# Fitting a nanobody to the strands of sea urchin DVR-1

One valine of Protein DVR-1 homolog, from Strongylocentrotus purpuratus, meets the starting nanobody in two ways: its backbone offers a hydrogen bond, and its side chain offers a nonpolar surface. It lies in a site built largely of strands. All structures here are computed, and every effect on binding reflects a prediction model's assessment of the interface, not a measurement.

Target sequence: PDTDNDIASRDSASSLNSDWQCKRKNLFVNFEDLDWQEWIIAPLGYVAFYCQGECAFPLNGHANATNHAIVQTLVHHMSPSHVPQPCCAPTKLSPITVLYYDDSRNVVLKKYKNMVVRACGCL

Starting nanobody: QLQLVESGGGLVQAGGSLRLSCTASGSVAAMGWFRQGPGKEREFVAVINWNNGKTYYVDSVKGRFTISRDNAKNTLYLQMNSLKSEDTAVYYCAAIGASLLDTDAYWGKGTRVTVSS

Structure prediction before any mutation:
């Protein structure tokens, strides 16, 4: 029977589950890689992060789930073909400030919204 | 966080010179000067990239103003020569932090420059 073949203890299942659960991952953005270096004076790059992972039943404390996502997770668990799992996505974002040289030879200091992921969750 | 302290403002006659200074409390990727004249919006004056030393100026100050830095003192300078009444403004030091996790810009409190004719 398949249950005896699952020798994965709670620790084994927890280890596999933790690697794939919704969480924030590192992402460094180098503006030269985007071909933006000709107009960006500073910074030359920044840490943006991104969200990745599963939002499967049961959602843990790190899921930062909305009430809607909790309900959606339960409905999916009961009837997987009717509704998908929630998405792993940013729940908090913050801006960066960029010093750049525009087409009119002006230097502009501008705050760009929603450039850094501060927290991820199941939405 | 990163603090910027300006000095060097004052009253000077047209044709005269002043030197502004701005000391940063931490590592910067770029520093520069902006100014706000009476009844005007804040405008760019000059900026220097801290790593490679490239400089950028608004056209109205080219040939008259020189931006420079002293890495050892973590200090930005603006040498203002051949001053005109139009240069009258509060001059603000600005910086972008050097840390990849520091996504903010920082501003000084400003130093007043008055050019009398």
């Amino acid at each position: 029977p398949d249950t005896d073949n699952d020798i994965a203890s709670r620790d084994s299942a927890s280890s596999l589950n933790s690697d794939w659960q919704c969480k924030r991952k590192n992402l460094f953005v180098n503006f030269e890689d985007l071909d933006w270096q000709e107009w960006i004076i500073a910074p030359l790059g920044y840490v943006a992060f991104y969200c990745q992972g599963e939002c499967a039943f049961p959602l843990n404390g790190h899921a930062n789930a909305t009430n809607h996502a909790i309900v959606q997770t339960l409905v999916h668990h009961m009837s997987p073909s009717h509704v998908p799992q929630p998405c792993c996505a940013p729940t908090k974002l913050s801006p960066i400030t960029v010093l750049y040289y525009d087409d009119s030879r002006n230097v502009v200091l501008k705050k760009y919204k929603n450039m850094v992921v501060r927290a991820c969750g199941c939405l | 966080q990163l603090q910027l302290v300006e000095s060097g403002g004052g009253l000077v006659q047209a044709g005269g010179s002043l030197r502004l200074s701005c000391t940063a409390s931490g590592s910067v990727a770029a520093m520069g000067w902006f100014r706000q004249g009476p009844g005007k919006e804040r405008e760019f004056v000059a900026v220097i990239n801290w790593n490679n030393g490239k400089t950028y100026y608004v056209d109205s100050v080219k040939g008259r103003f020189t931006i420079s830095r002293d890495n050892a003192k973590n200090t930005l300078y603006l040498q203002m020569n051949s001053l005109k009444s139009e240069d009258t403004a509060v001059y603000y030091c600005a910086a972008i932090g050097a840390s990849l996790l520091d996504t903010d810009a920082y501003w000084g409190k400003g130093t007043r420059v008055t050019v009398s004719s």

Residues are numbered sequentially along each chain, without an antibody numbering scheme. The binder's third variable loop, CDR3, forms backbone hydrogen bonds from its L100 to target V47 and from its T103 to target T97. Binder F34, F44, V47 and W107 cover a hydrophobic patch made of target L99, V107 and L109. Each candidate is built on, and compared with, the baseline, meaning the best design so far.

## CDR3 along the target strands

The first candidate changes N to R at position 51, I to L at position 96 and L to Y at position 101. Binder N51 has no stable contact, I96 touches target A42, T97 and L109, and L101 touches target V47. Predicted binding is improved, and all three mutations enter the baseline. Binder R51 now meets target L44, and L96 adds target L99. Binder Y101 covers target P1, V47 and F49 and makes a backbone hydrogen bond with target R118. Broader coverage may explain the gain, but no single mutation can be credited.

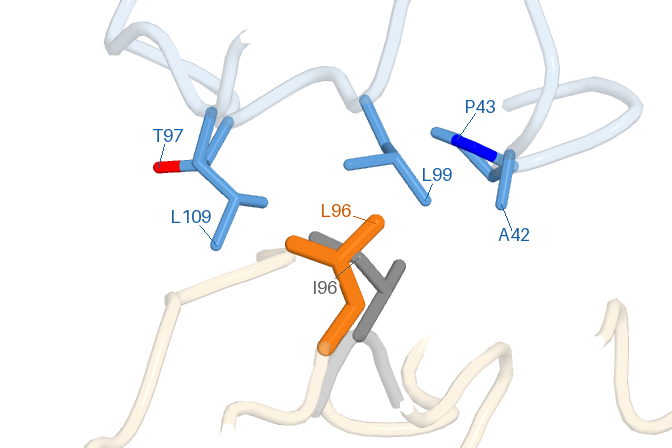
I to L at binder position 96, with the old side chain gray, the new one orange, and target A42, P43, T97, L99 and L109 blue. The close-ups each come from a single predicted structure, whose polar contacts are dashed; a bond that most other predictions lack is treated as absent in the text.

Next comes D to E at position 104, where the aspartate only grazes target T97. This candidate ranks higher, so E104 is kept. The glutamate also just grazes T97, and the contacts do not explain the improvement.

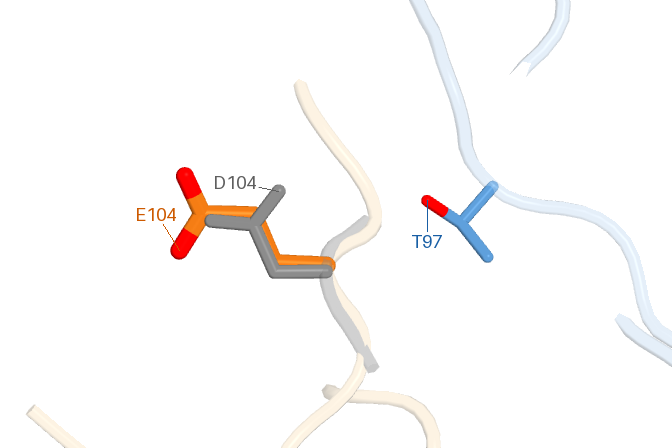
D to E at binder position 104, beside target T97.

L to I at position 100 is paired with A to L at position 105. Binder L100 rests on target F28 while bonding to the target V47 backbone, and A105 lies against target L109. The pair is strongly disfavored by the calculation and is dropped. The model cannot place this binder reliably. Either branching near the bonded backbone or extra bulk at 105 might disturb the fit.

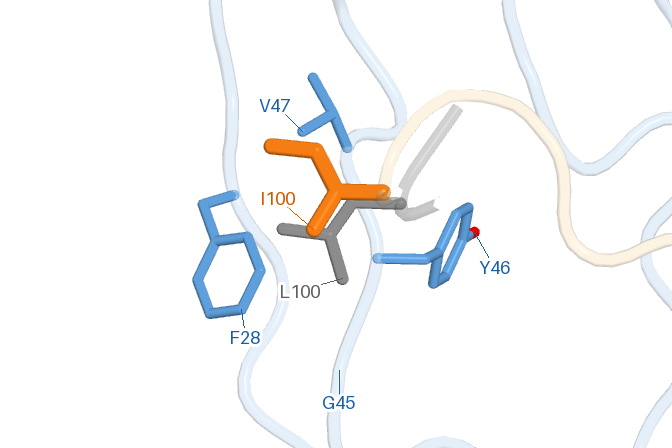
L to I at binder position 100, with target F28, G45, Y46 and V47.

Another candidate combines N to D at position 49, Y to V at position 56 and L to Q at position 100. Binder N49 hydrogen-bonds to the backbone of target I41, Y56 touches target I41 and Y101, and L100 engages target F28 and V47. It ranks lower, and the baseline stands.

The binder shifts: its D49 bonds to the target L44 backbone, V56 retains only target I41, and Q100 turns to target R24, F49 and R118. Binder Y101 also leaves target V47 and F49. Losing the original backbone pairing is a plausible cost, though the mutations cannot be separated.

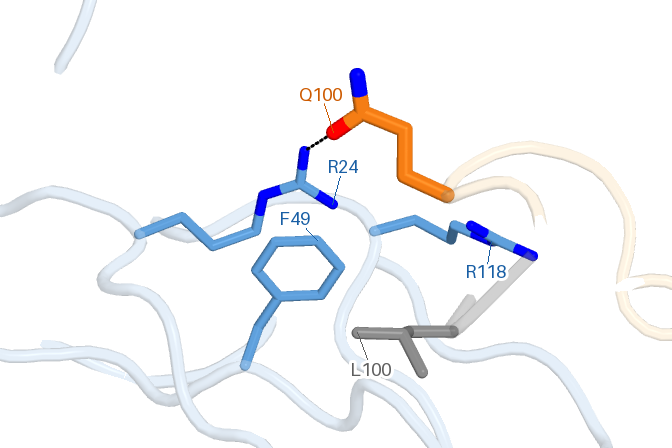
L to Q at binder position 100, with the old binder laid onto the new pose near target R24, F49 and R118.

L to H at position 100 alters that leucine alone, with its contacts to target F28 and V47. Predicted binding is reduced, so leucine stays. Histidine preserves the backbone bond but loses F28, suggesting that nonpolar packing matters here alongside the hydrogen bond.

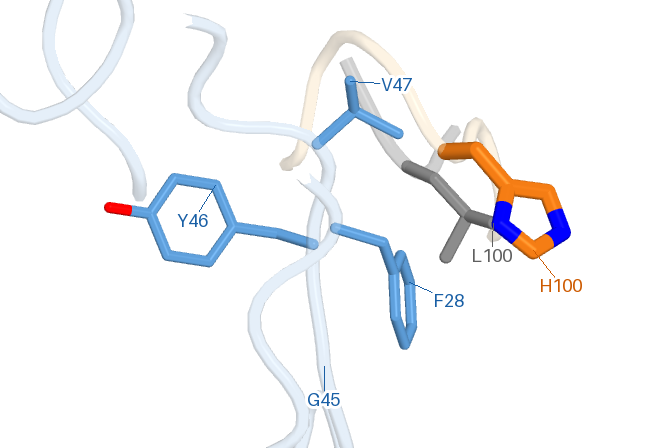
L to H at binder position 100, among target F28, G45, Y46 and V47.

## Around target I41 and A42

A to V at position 30 enlarges a side chain that only brushes target A42 and L99. Predicted binding is essentially unchanged, and the baseline keeps alanine. Valine settles against both residues, and binder T103 gains a hydrogen bond to target R118. However, binder N49 loses its bond to target I41, and Y56 loses target Y101, so gains and losses may cancel.

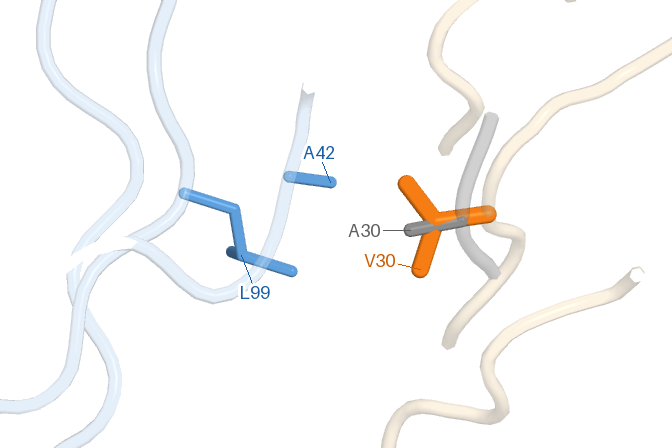
A to V at binder position 30, facing target A42 and L99.

Y to L at position 56 replaces the ring that lies on target I41 and Y101. The candidate is predicted to bind more weakly and is set aside. Leucine keeps both partners and adds target V107, so lost partners cannot account for the result. A broad aromatic ring may simply fit this surface better.

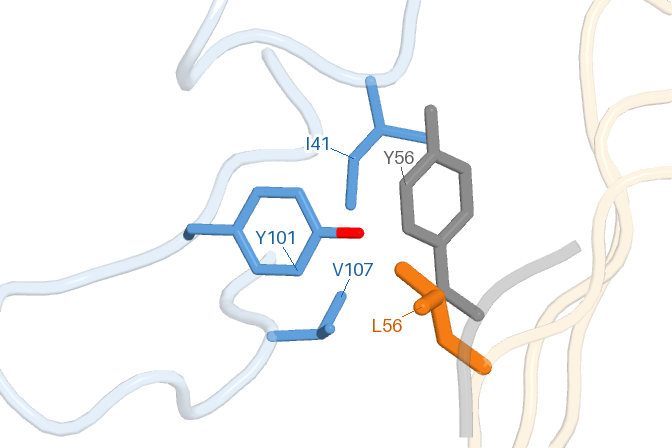
Y to L at binder position 56, with target I41, Y101 and V107.

## The tip and base of CDR3

L to P at position 100 arrives with Y to R at position 101. The leucine engages target F28 and V47, and the tyrosine covers target V47 and F49. The candidate ranks about the same, and neither mutation is adopted. Proline keeps the backbone bond and nestles against target F28, Y46 and V47, while arginine touches target V47 but misses F49. Better packing at one position may offset poorer packing at its neighbor.

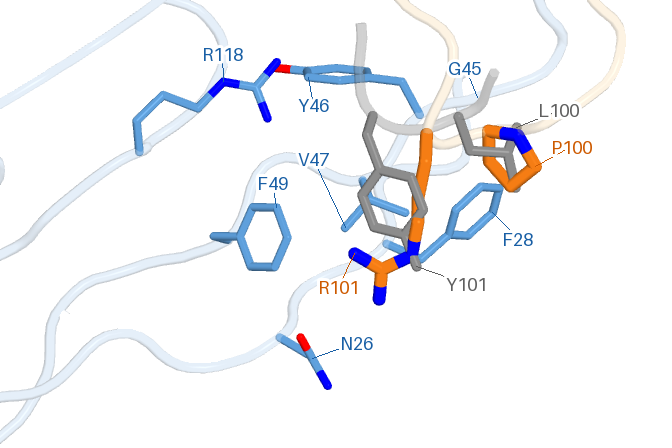
L to P at binder position 100 and Y to R at position 101, with target residues including F28, Y46, V47 and F49.

A related candidate carries L to I at position 96, L to P at position 100 and Y to L at position 101. Beforehand, L96 touches target A42, T97 and L109, L100 engages target F28 and V47, and binder Y101 covers target V47 and F49. The calculation shows no clear preference, leaving the baseline in place. Isoleucine adds target P43 and proline again adds Y46, but the new leucine misses target F49, and binder Y56 loses target Y101. This too looks like a trade.

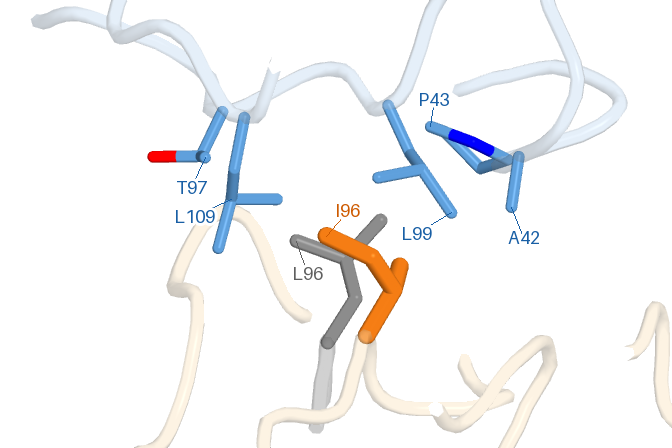
L to I at binder position 96, among target A42, P43, T97, L99 and L109.

The next mutations are N to F at position 49, A to V at position 94 and L to M at position 96. Binder N49 bonds to the target I41 backbone, A94 skims target L109, and L96 spans target A42, T97 and L109. By the model, this candidate is far less likely to bind, and it is discarded. Phenylalanine lies on target I41 and A42, but its side chain cannot supply the hydrogen bond. Valine still only skims L109, and methionine retains just A42. The lost bond and the thinner packing could both contribute.

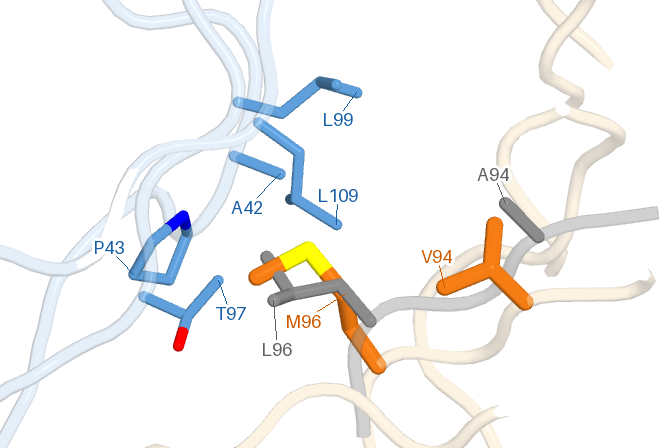
L to M at binder position 96 and A to V at position 94, with target A42, P43, T97, L99 and L109.

Y to E at position 101 is combined with A to L at position 105, replacing the ring on target V47 and F49 and the methyl group on target L109. The candidate ranks far lower and is not kept. No dependable bound arrangement emerges. Glutamate probably suits the nonpolar surface poorly. Both candidates carrying L105 also lack a reliable pose, which casts suspicion on bulk there without isolating it.

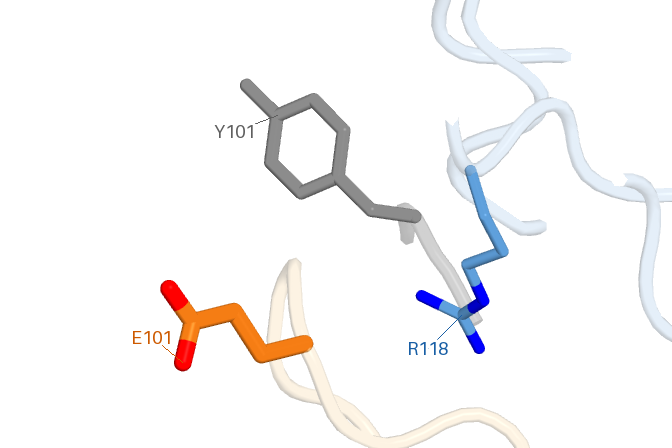
Y to E at binder position 101, with the old binder laid onto the new pose near target R118.

L to P at position 100 now appears alone, replacing the leucine that engages target F28 and V47. It is favored by the calculation and joins the baseline. Proline contacts target F28, Y46 and V47 and preserves the backbone bond, which it can accept through its carbonyl. Its compact ring probably fits snugly and may stiffen the loop. The result implies that the accompanying mutations canceled this benefit in the earlier proline candidates, both of which gave up binder Y101.

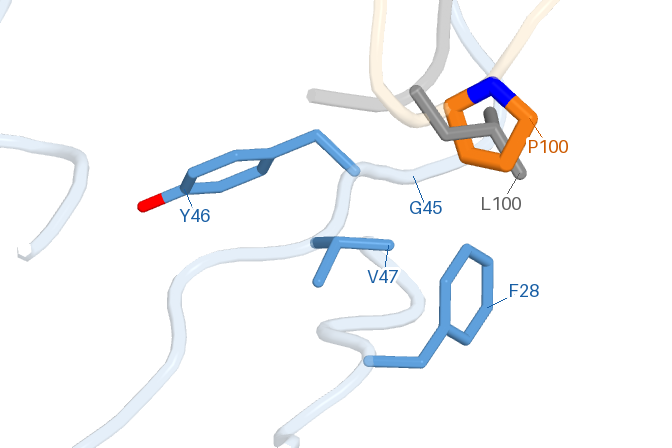
L to P at binder position 100, against target F28, G45, Y46 and V47.

A to I at position 94 enlarges the residue that skims target L109. Predicted binding is reduced, and alanine remains. Isoleucine does reach L109, but binder F34 and L96 both lose that contact, and L96 also loses target V98. The larger side chain appears to displace useful neighbors.

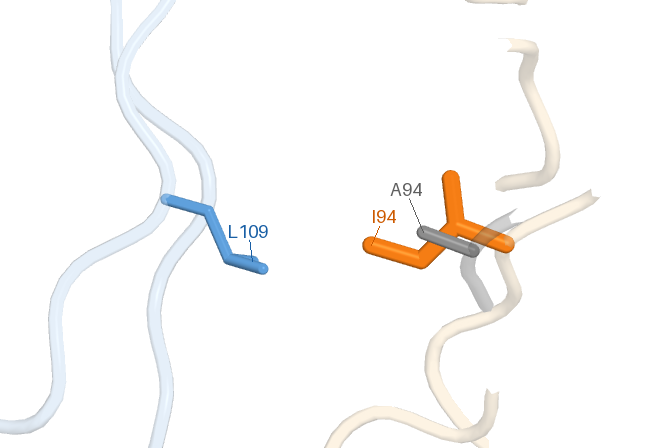
A to I at binder position 94, beside target L109.

## The rim near target P43

A to S at position 29 comes with G to P at position 97. Neither original residue contacts the target consistently. The candidate ranks slightly higher, and both mutations are kept. Serine touches target P43, while proline has no steady partner. Elsewhere, binder Y56 gains target V107, T103 gains target Y46, and A105 loses target L109. The small gain could reflect the new contacts or a stiffer loop.

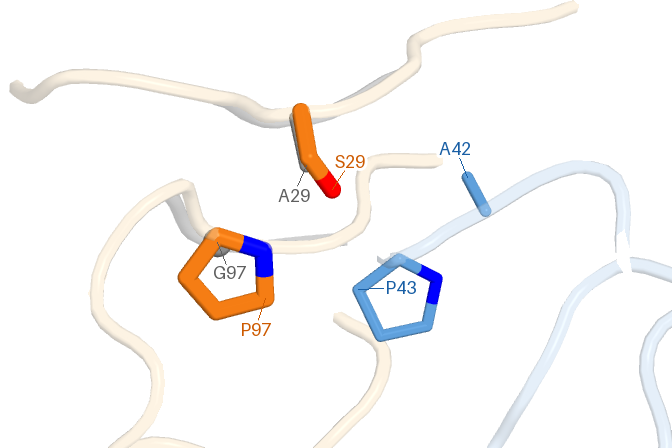
A to S at binder position 29 and G to P at position 97, near target A42 and P43.

## The interface as a whole

This last candidate is the best overall and ranks far higher than the start, although the model is only moderately confident in its interface. It carries S29, R51, L96, P97, P100, Y101 and E104.

Final nanobody: QLQLVESGGGLVQAGGSLRLSCTASGSVSAMGWFRQGPGKEREFVAVINWRNGKTYYVDSVKGRFTISRDNAKNTLYLQMNSLKSEDTAVYYCAALPASPYDTEAYWGKGTRVTVSS

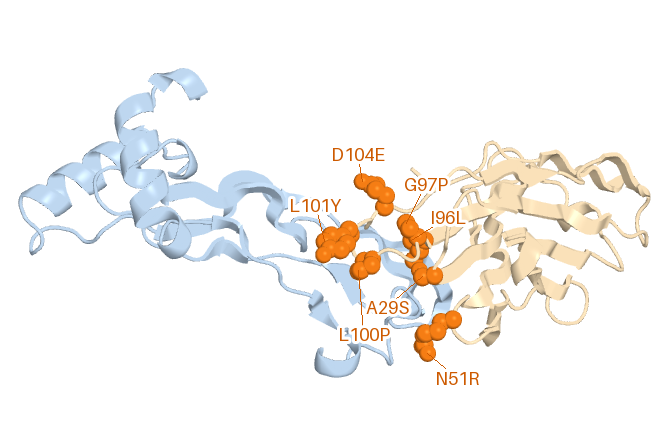
The final complex, with the target pale blue, the binder pale orange and side chains that differ from the start as orange spheres.

The predictions favor a CDR3 that pairs its backbone with target V47 and T97, through binder positions 100 and 103, and surrounds those bonds with close nonpolar packing. Proline is the preferred residue tried at 100, against target F28 and Y46. Tyrosine at 101, reaching target F49, and leucine at 96, between target A42 and L109, also appear suitable, though the evidence comes from combined mutations.

Around this core, the favored design keeps an aromatic ring at binder position 56, a hydrogen-bonding side chain at 49, and hydrophobic residues at 34, 44, 47 and 107 over target L99, V107 and L109. The predictions argue against polar side chains at binder position 100 and bulk at 94, and less directly against charge at 101 and bulk at 105. They tend to give little reward to a new contact that displaces existing ones.